# Exploring a nanobody's interface with a phage tail protein

The surface this nanobody covers runs across a set of strands, their adjoining loops and a helix near the start of the target chain. It belongs to a tail completion protein from an uncultured Caudovirales phage.

Target sequence: MPASSIAVDVRGVLKTQLASITANVYDVIPESPIVPFAAVLPMNPYLEIEVFTKNTVRTKVNLMIVVGVASYSNAASLDNIEQLIISILAALPAGYEIGNISNPTPQLLASGSEVLAAEIEVTTRYTQTN

Starting nanobody: QVQLVESGGGLVQAGGSLRLSCAASGYTSSILLMGWFRQAPGKEREGVAAMQSSGSSTLYADSVKGRFTISRDKGKNTVYLQMDSLKPEDTATYYCAAVVLLPSDSLQYHWGQGTQVTVSS

Predicted structure:
């Protein structure tokens, strides 16, 4: 087993679950993401310590799942992003709390293509014992 | 590297007050939390109080709630422990501690060298 880390045990696990929903899962949104996509990003604040003993730390881990679909000038893109959001919410690993979900907004990519994007706030907990 | 230096310990009578300071230096931007532990002779080191670098969340041991207050000076990466209504059972070596987020996203403890607090009856 690799060493315990938030990158592996939290963000990595979440990305694996999201990969079953969409092929394009990112740690960092590239300039030209391939749609449909999900990206797992730290929120601010990223980590909030709840337990601190001499050999155990437990922290909330606050993440934002950014989702994007192709933007068409019709209702299909709204339907597409709503279906993606619903699928992601259903696939979250156990122990996740769901926060706010932003309204979808168009984003113009550097490529000249437009995506419809939304943000899903999620929180889980990570414990490290030394 | 993060280095922690405690000061402010001493001898005080029961019912008295003392203020401990812990100054952090080095890669202080990676510190998630700073706090205080204490260890009396023959006992295990136990948590006393802690304060997160982001926001103002604090943690206190039940035995010190209402008597001890942790605070910090943003400009100097210094945390303080104001200890009021001191009791003989508060006698211990007090250690500053920090939790640091490593580039690997693992959490690491850093410890100061300790400062003695002695509360006489």
């Amino acid at each position: 087993m690799p060493a315990s880390s938030i990158a592996v045990d939290v963000r990595g696990v979440l990305k694996t679950q999201l990969a079953s929903i969409t092929a394009n899962v990112y740690d960092v949104i590239p300039e030209s993401p391939i749609v449909p996509f999900a990206a797992v990003l730290p929120m601010n604040p990223y980590l909030e310590i709840e337990v601190f003993t001499k050999n155990t730390v437990r922290t909330k881990v606050n993440l934002m799942i950014v989702v994007g679909v192709a933007s068409y000038s019709n209702a299909a893109s709204l339907d597409n992003i709503e279906q993606l959001i619903i699928s992601i919410l259903a696939a979250l690993p156990a122990g996740y709390e769901i926060g706010n979900i932003s309204n979808p907004t168009p984003q113009l990519l550097a490529s000249g293509s437009e995506v419809l994007a939304a943000e899903i706030e999620v929180t889980t907990r990570y414990t490290q014992t030394n | 590297q993060v280095q922690l230096v405690e000061s402010g310990g001493g001898l005080v009578q029961a019912g008295g007050s003392l203020r401990l300071s812990c100054a952090a230096s080095g890669y202080t931007s990676s510190i998630l939390l700073m706090g205080w532990f204490r260890q009396a002779p023959g006992k295990e080191r136990e948590g006393v109080a802690a304060m997160q670098s982001s926001g103002s969340s604090t943690l206190y041991a039940d035995s010190v709630k209402g008597r001890f207050t942790i605070s910090r000076d943003k400009g100097k990466n210094t945390v303080y422990l104001q200890m009021d209504s001191l009791k003989p059972e508060d006698t211990a070596t007090y250690y500053c501690a920090a939790v640091v987020l490593l580039p690997s996203d693992s959490l690491q403890y850093h410890w100061g060298q300790g400062t003695q607090v002695t509360v006489s009856s």

All structures and binding outcomes here are computed, and none has been tested experimentally. Numbering is sequential along each chain, not by an antibody scheme. Each step makes replacements in the nanobody and compares the result with the baseline, the best design so far.

## Step 1: Q52P and L101F

Problem: Are Q52P and L101F together neutral for predicted binding?

Solution: No, they are strongly detrimental. In the baseline, Gln52 in CDR2 packs against target Glu48 and Ile49 and hydrogen-bonds to the Ile49 backbone, while Leu101 in CDR3 rests on target Leu47. The variant cannot be placed reliably. Proline cannot donate a hydrogen bond and phenylalanine adds bulk, so either could be responsible.

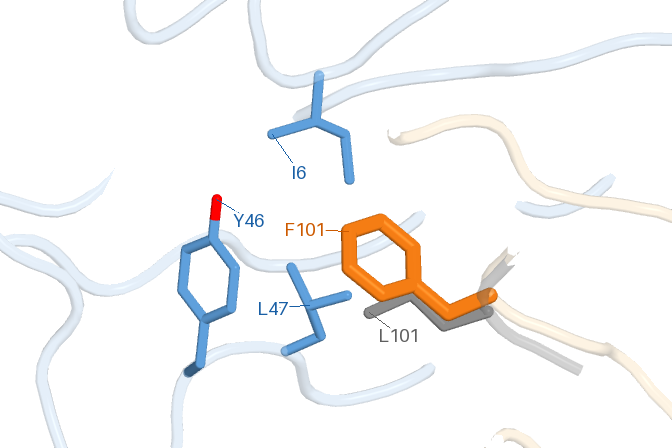
L101F beside target Ile6, Tyr46 and Leu47, with the old side chain gray, the new one orange and target residues blue. Only one of the repeated predictions is pictured each time, with dashes for its possible hydrogen bonds; the text follows the consensus of the predictions, so the two can differ.

## Step 2: L101G

Problem: Give a verdict on L101G: tighter, looser or the same predicted binding?

Solution: Much looser. Glycine removes the side chain that meets target Leu47, and no dependable binding arrangement emerges. That hydrophobic contact probably matters, though added loop flexibility could also contribute.

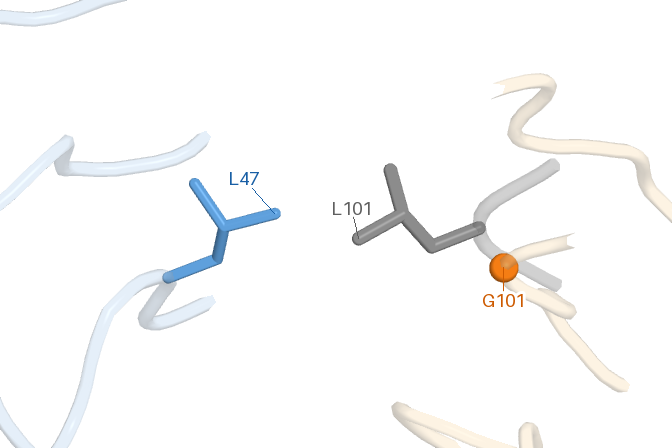
L101G laid onto the earlier design's pose, near target Leu47.

## Step 3: L32I and L59Y

Problem: Is the L32I and L59Y variant expected to out-bind the baseline?

Solution: No, it falls far short. Leu32 in CDR1 packs on target Leu47, and Leu59 in CDR2 grazes target Ile49, Glu50 and Phe52. The variant's position is uncertain. Tyrosine may crowd that strand, but its effect cannot be separated from isoleucine's.

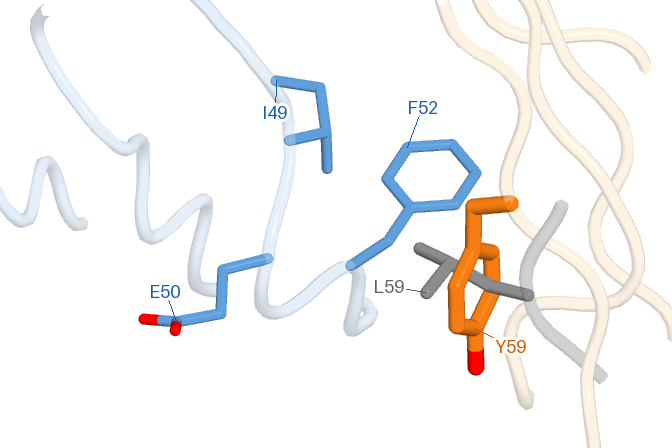
L59Y beside target Ile49, Glu50 and Phe52.

## Step 4: A50Y and D105W

Problem: Any predicted binding benefit from A50Y with D105W?

Solution: None. The pair is a serious liability. The small Ala50 in CDR2 sits against target Phe52. Asp105 in CDR3 forms a salt bridge with target Arg11 and hydrogen-bonds to Tyr46 and the Ile6 backbone. The variant has no trustworthy pose. Tryptophan cannot keep the salt bridge, and either large ring might be hard to fit.

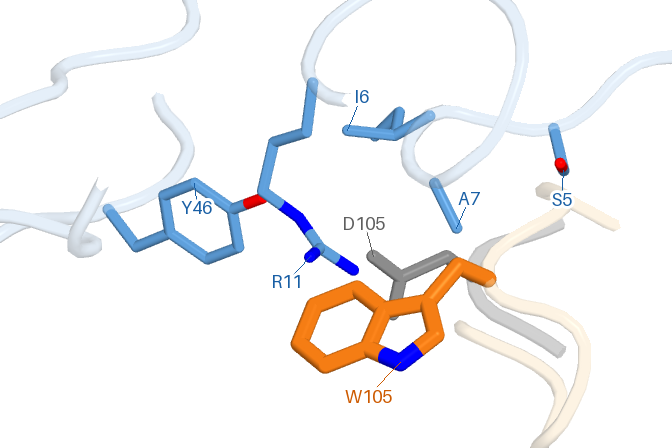
D105W among target Ser5, Ile6, Ala7, Arg11 and Tyr46.

## Step 5: S104G and Y109F

Problem: With S104G and Y109F, is modelled binding tightened or loosened?

Solution: Loosened, by the look of it. In CDR3, Ser104 only brushes target Ser5 and Ala7. Tyr109 lies against target Phe52, Thr53, Lys54, Asn55 and Val57, and hydrogen-bonds to the backbone of Thr53 and Thr56. With the variant's placement unresolved, the missing hydroxyl is a plausible cause, as is a floppier loop.

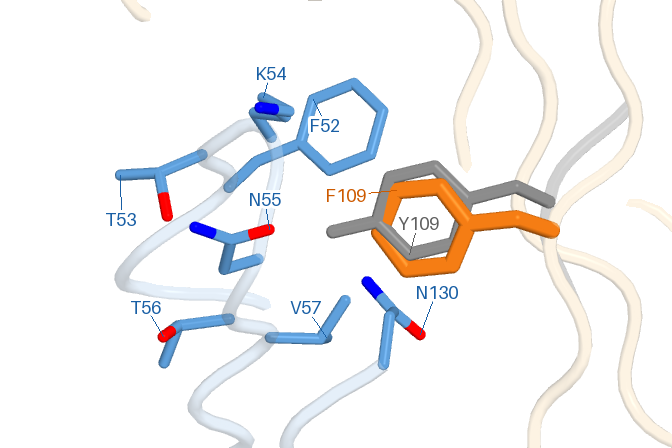
Y109F with target residues Phe52 through Val57 and Asn130.

## Step 6: L32M and Q52I

Problem: Is L32M with Q52I a neutral change for predicted binding?

Solution: No, it is detrimental. Methionine is a more flexible partner for target Leu47, and isoleucine lacks the amide that can bond to the target's Ile49 backbone. The new contacts are unclear, but both this variant and the proline one hint that binder position 52 needs a polar group.

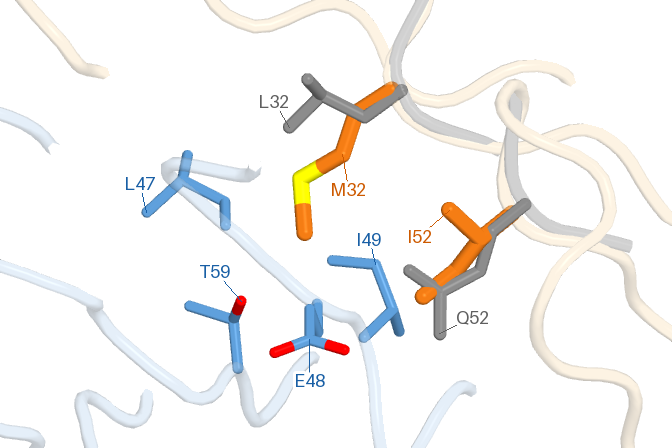
Q52I and L32M laid onto the earlier design's pose, near target Leu47, Glu48, Ile49 and Thr59.

## Step 7: S106G and Y109K

Problem: What is the verdict on S106G with Y109K: tighter, looser or the same predicted binding?

Solution: Looser. Glycine drops the Ser106 hydroxyl in CDR3, whose partner is the backbone of target Ser4. Lysine gives up Tyr109's ring and puts a positive charge near target Lys54. No reliable complex results, and either replacement could be the cause.

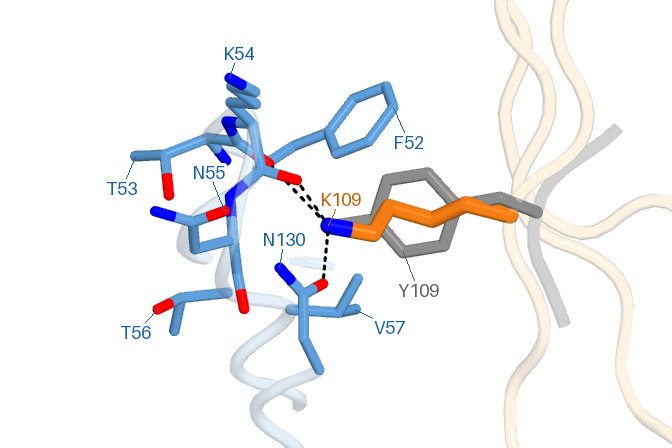
Y109K with target residues Phe52 through Val57 and Asn130.

## Step 8: S104D and D105E

Problem: Can the S104D and D105E variant out-bind the baseline in the prediction?

Solution: Yes, it can, and it becomes the baseline. Asp104 makes a backbone hydrogen bond to target Ser5, which serine only skimmed. Glu105 keeps the bonds to target Ile6, Arg11 and Tyr46, adds one to the Ala7 backbone and packs against Tyr46. Elsewhere, binder Arg45 meets target Lys54, while Ser106 loses its bond to target Ser4. Glutamate's longer reach may suit the start of this helix, though the credit belongs to the pair.

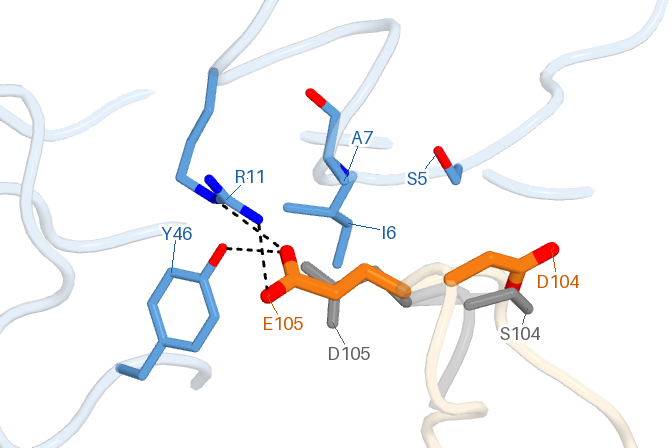
D105E and S104D beside target Ser5, Ile6, Ala7, Arg11 and Tyr46.

## Step 9: S106T and L107A

Problem: Is any binding benefit expected from S106T with L107A?

Solution: None. The pair is a liability. Ser106 packs on target Ser5, whereas threonine only grazes the area. Leu107 rests on target Val57 and Tyr126 and makes a backbone hydrogen bond to Gln128, but alanine merely packs on Gln128. Other contacts shift too, with binder Leu101 leaving target Leu47. Alanine is probably too short for the hydrophobic patch, although threonine may contribute.

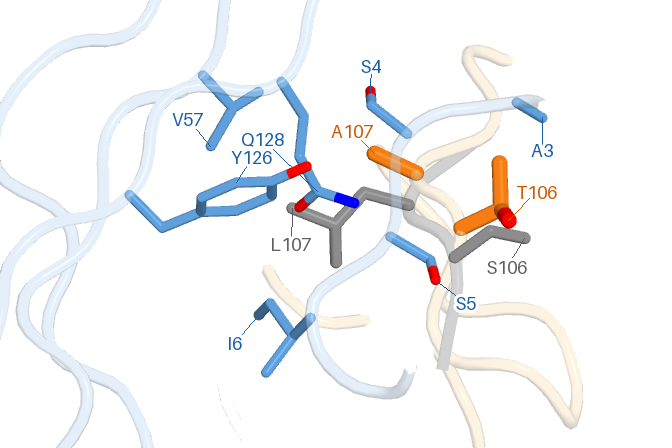
L107A and S106T near target Ala3 through Ile6, Val57, Tyr126 and Gln128.

## Step 10: V99K and S106T

Problem: Do V99K and S106T tighten or loosen modelled binding?

Solution: They appear to loosen it greatly. Val99 in CDR3 packs on target Phe52, and Ser106 on target Ser5. The variant's pose is uncertain. Burying a charge beside Phe52 would be costly, but S106T appears in both this step and the previous one and cannot be cleared.

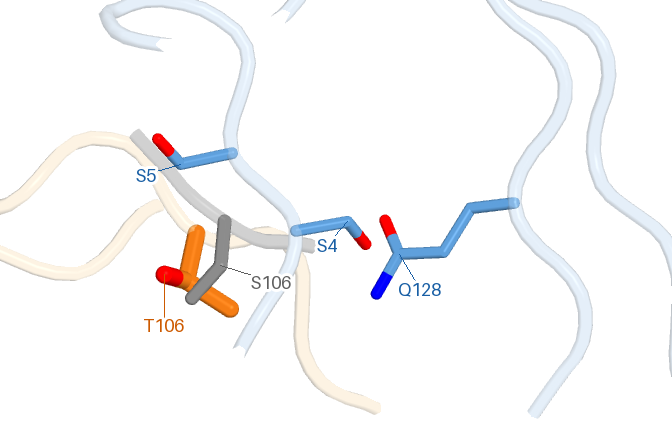
S106T beside target Ser4, Ser5 and Gln128.

## Step 11: Q52N and G55S

Problem: Are Q52N and G55S neutral as far as predicted binding goes?

Solution: No, they are beneficial, and both carry forward. Asn52 preserves glutamine's packing and its bond to the target's Ile49 backbone. Also in CDR2, Ser55 hydrogen-bonds to target Glu48, where glycine had no lasting contact. Binder Leu32 and Val99 now reach target Ile49, and Leu59 packs on target Glu50, while contacts from Arg45 to target Lys54 and Tyr109 to target Asn55 lapse. The shorter amide and new hydroxyl may together seat the loop more snugly.

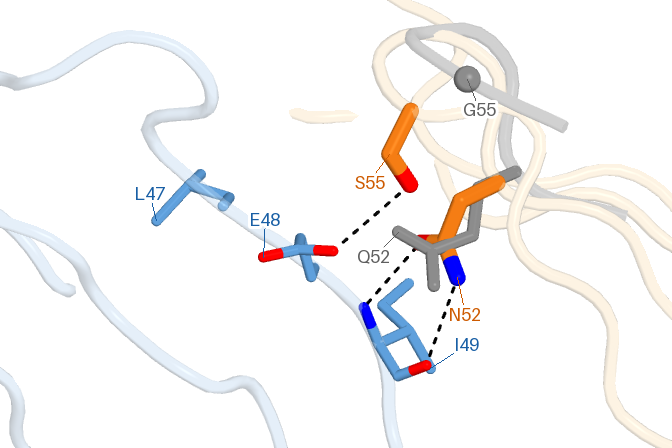
Q52N and G55S beside target Leu47, Glu48 and Ile49.

## Step 12: S55K and L101G

Problem: Give a verdict on S55K with L101G: tighter, looser or the same predicted binding?

Solution: Far looser. Ser55's bond to target Glu48 and Leu101's packing on target Leu47 are both at stake, and the variant cannot be positioned with confidence. Lysine could in principle pair with Glu48, but L101G alone was very damaging earlier, so this says little about lysine.

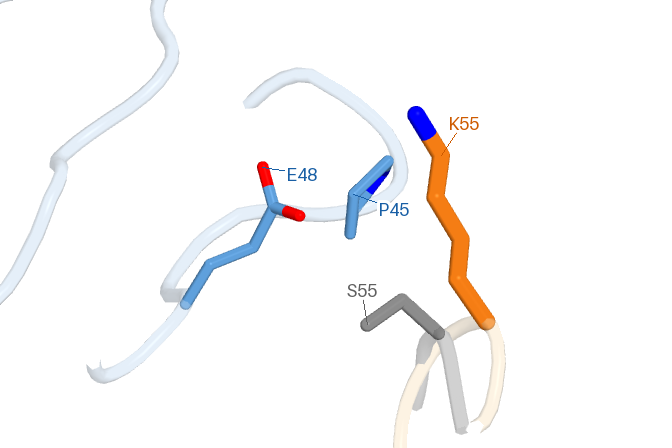
S55K near target Pro45 and Glu48.

## Step 13: Q108E

Problem: Is the Q108E variant predicted to out-bind the baseline?

Solution: No, it roughly ties and is not kept. Gln108 in CDR3 has no consistent target contact, and glutamate only brushes target Gln128. The added charge seemingly finds no partner.

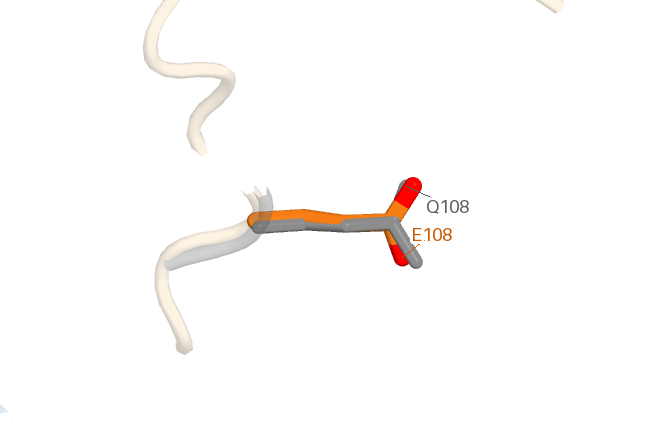
Q108E, with no target residue close enough to be drawn.

## Step 14: S56G

Problem: Any computed binding benefit from S56G?

Solution: No real benefit or harm, so the baseline stays. Neither serine nor glycine at this CDR2 position holds on to the target, which probably explains the tolerance.

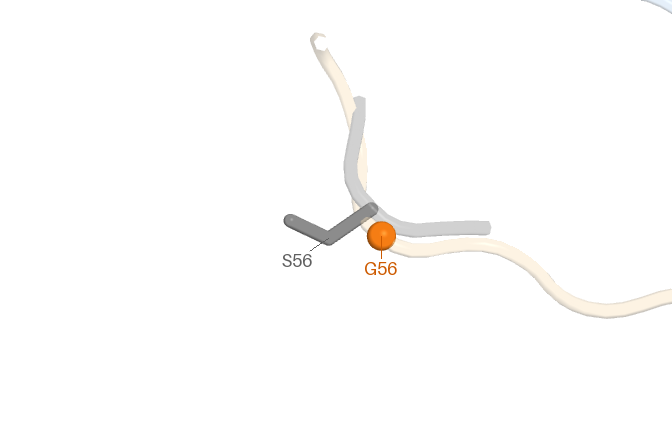
S56G, with no target residue near enough to appear.

## Step 15: L32V

Problem: With L32V, is modelled binding tightened or loosened?

Solution: Tightened, it seems, and the replacement is kept. Leucine touches target Leu47 and Ile49, and valine only Ile49. However, binder Ser54 gains a hydrogen bond to target Asn44, Leu101 reaches target Tyr46, and Leu107 packs on target Tyr126. The smaller side chain may let neighbouring loops settle closer. Isoleucine and methionine, tried here only in pairs, offer no such reduction in size.

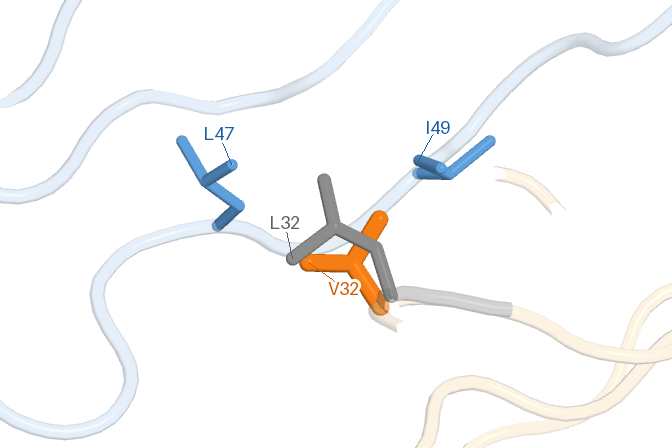
L32V beside target Leu47 and Ile49.

## The resulting design

The best design overall carries L32V, Q52N, G55S, S104D and D105E. It is predicted to bind far better than the start, with moderate confidence in the modelled interface.

Final nanobody: QVQLVESGGGLVQAGGSLRLSCAASGYTSSIVLMGWFRQAPGKEREGVAAMNSSSSSTLYADSVKGRFTISRDKGKNTVYLQMDSLKPEDTATYYCAAVVLLPDESLQYHWGQGTQVTVSS

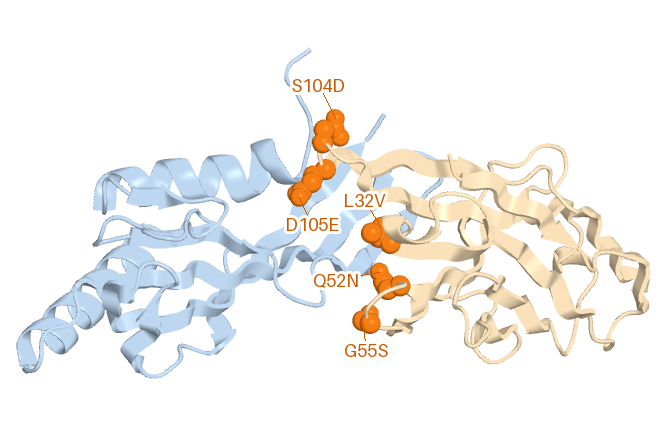
The whole final complex, with the target pale blue, the binder pale orange and side chains that differ from the start as orange spheres.

## What this target wants

Near the target's helix, the predictions favor an acid at binder position 105 facing Arg11 and Tyr46, with Glu105 and Asp104 the best pairing tried.

Along the strands, they favor moderately sized hydrophobic side chains: Val32 on target Ile49, Leu101 on target Tyr46 and Leu47, and Leu107 on target Ile6, Val57 and Tyr126. Small polar residues suit CDR2, where Asn52 bonds to the target's Ile49 backbone and Ser55 can reach target Glu48.

Around target Phe52 through Val57, the favored design retains binder Phe37, Ala50 and Tyr109 for packing, Tyr109's hydrogen bonds to the target backbone, and the framework salt bridge from Glu44 to target Lys54.

The predictions argue most directly against glycine at binder position 101. Paired replacements also suggest avoiding large rings at 50, 59, 101 and 105, nonpolar residues at 52, lysine at 99, alanine at 107, and loss of the serine at 106 or the tyrosine at 109.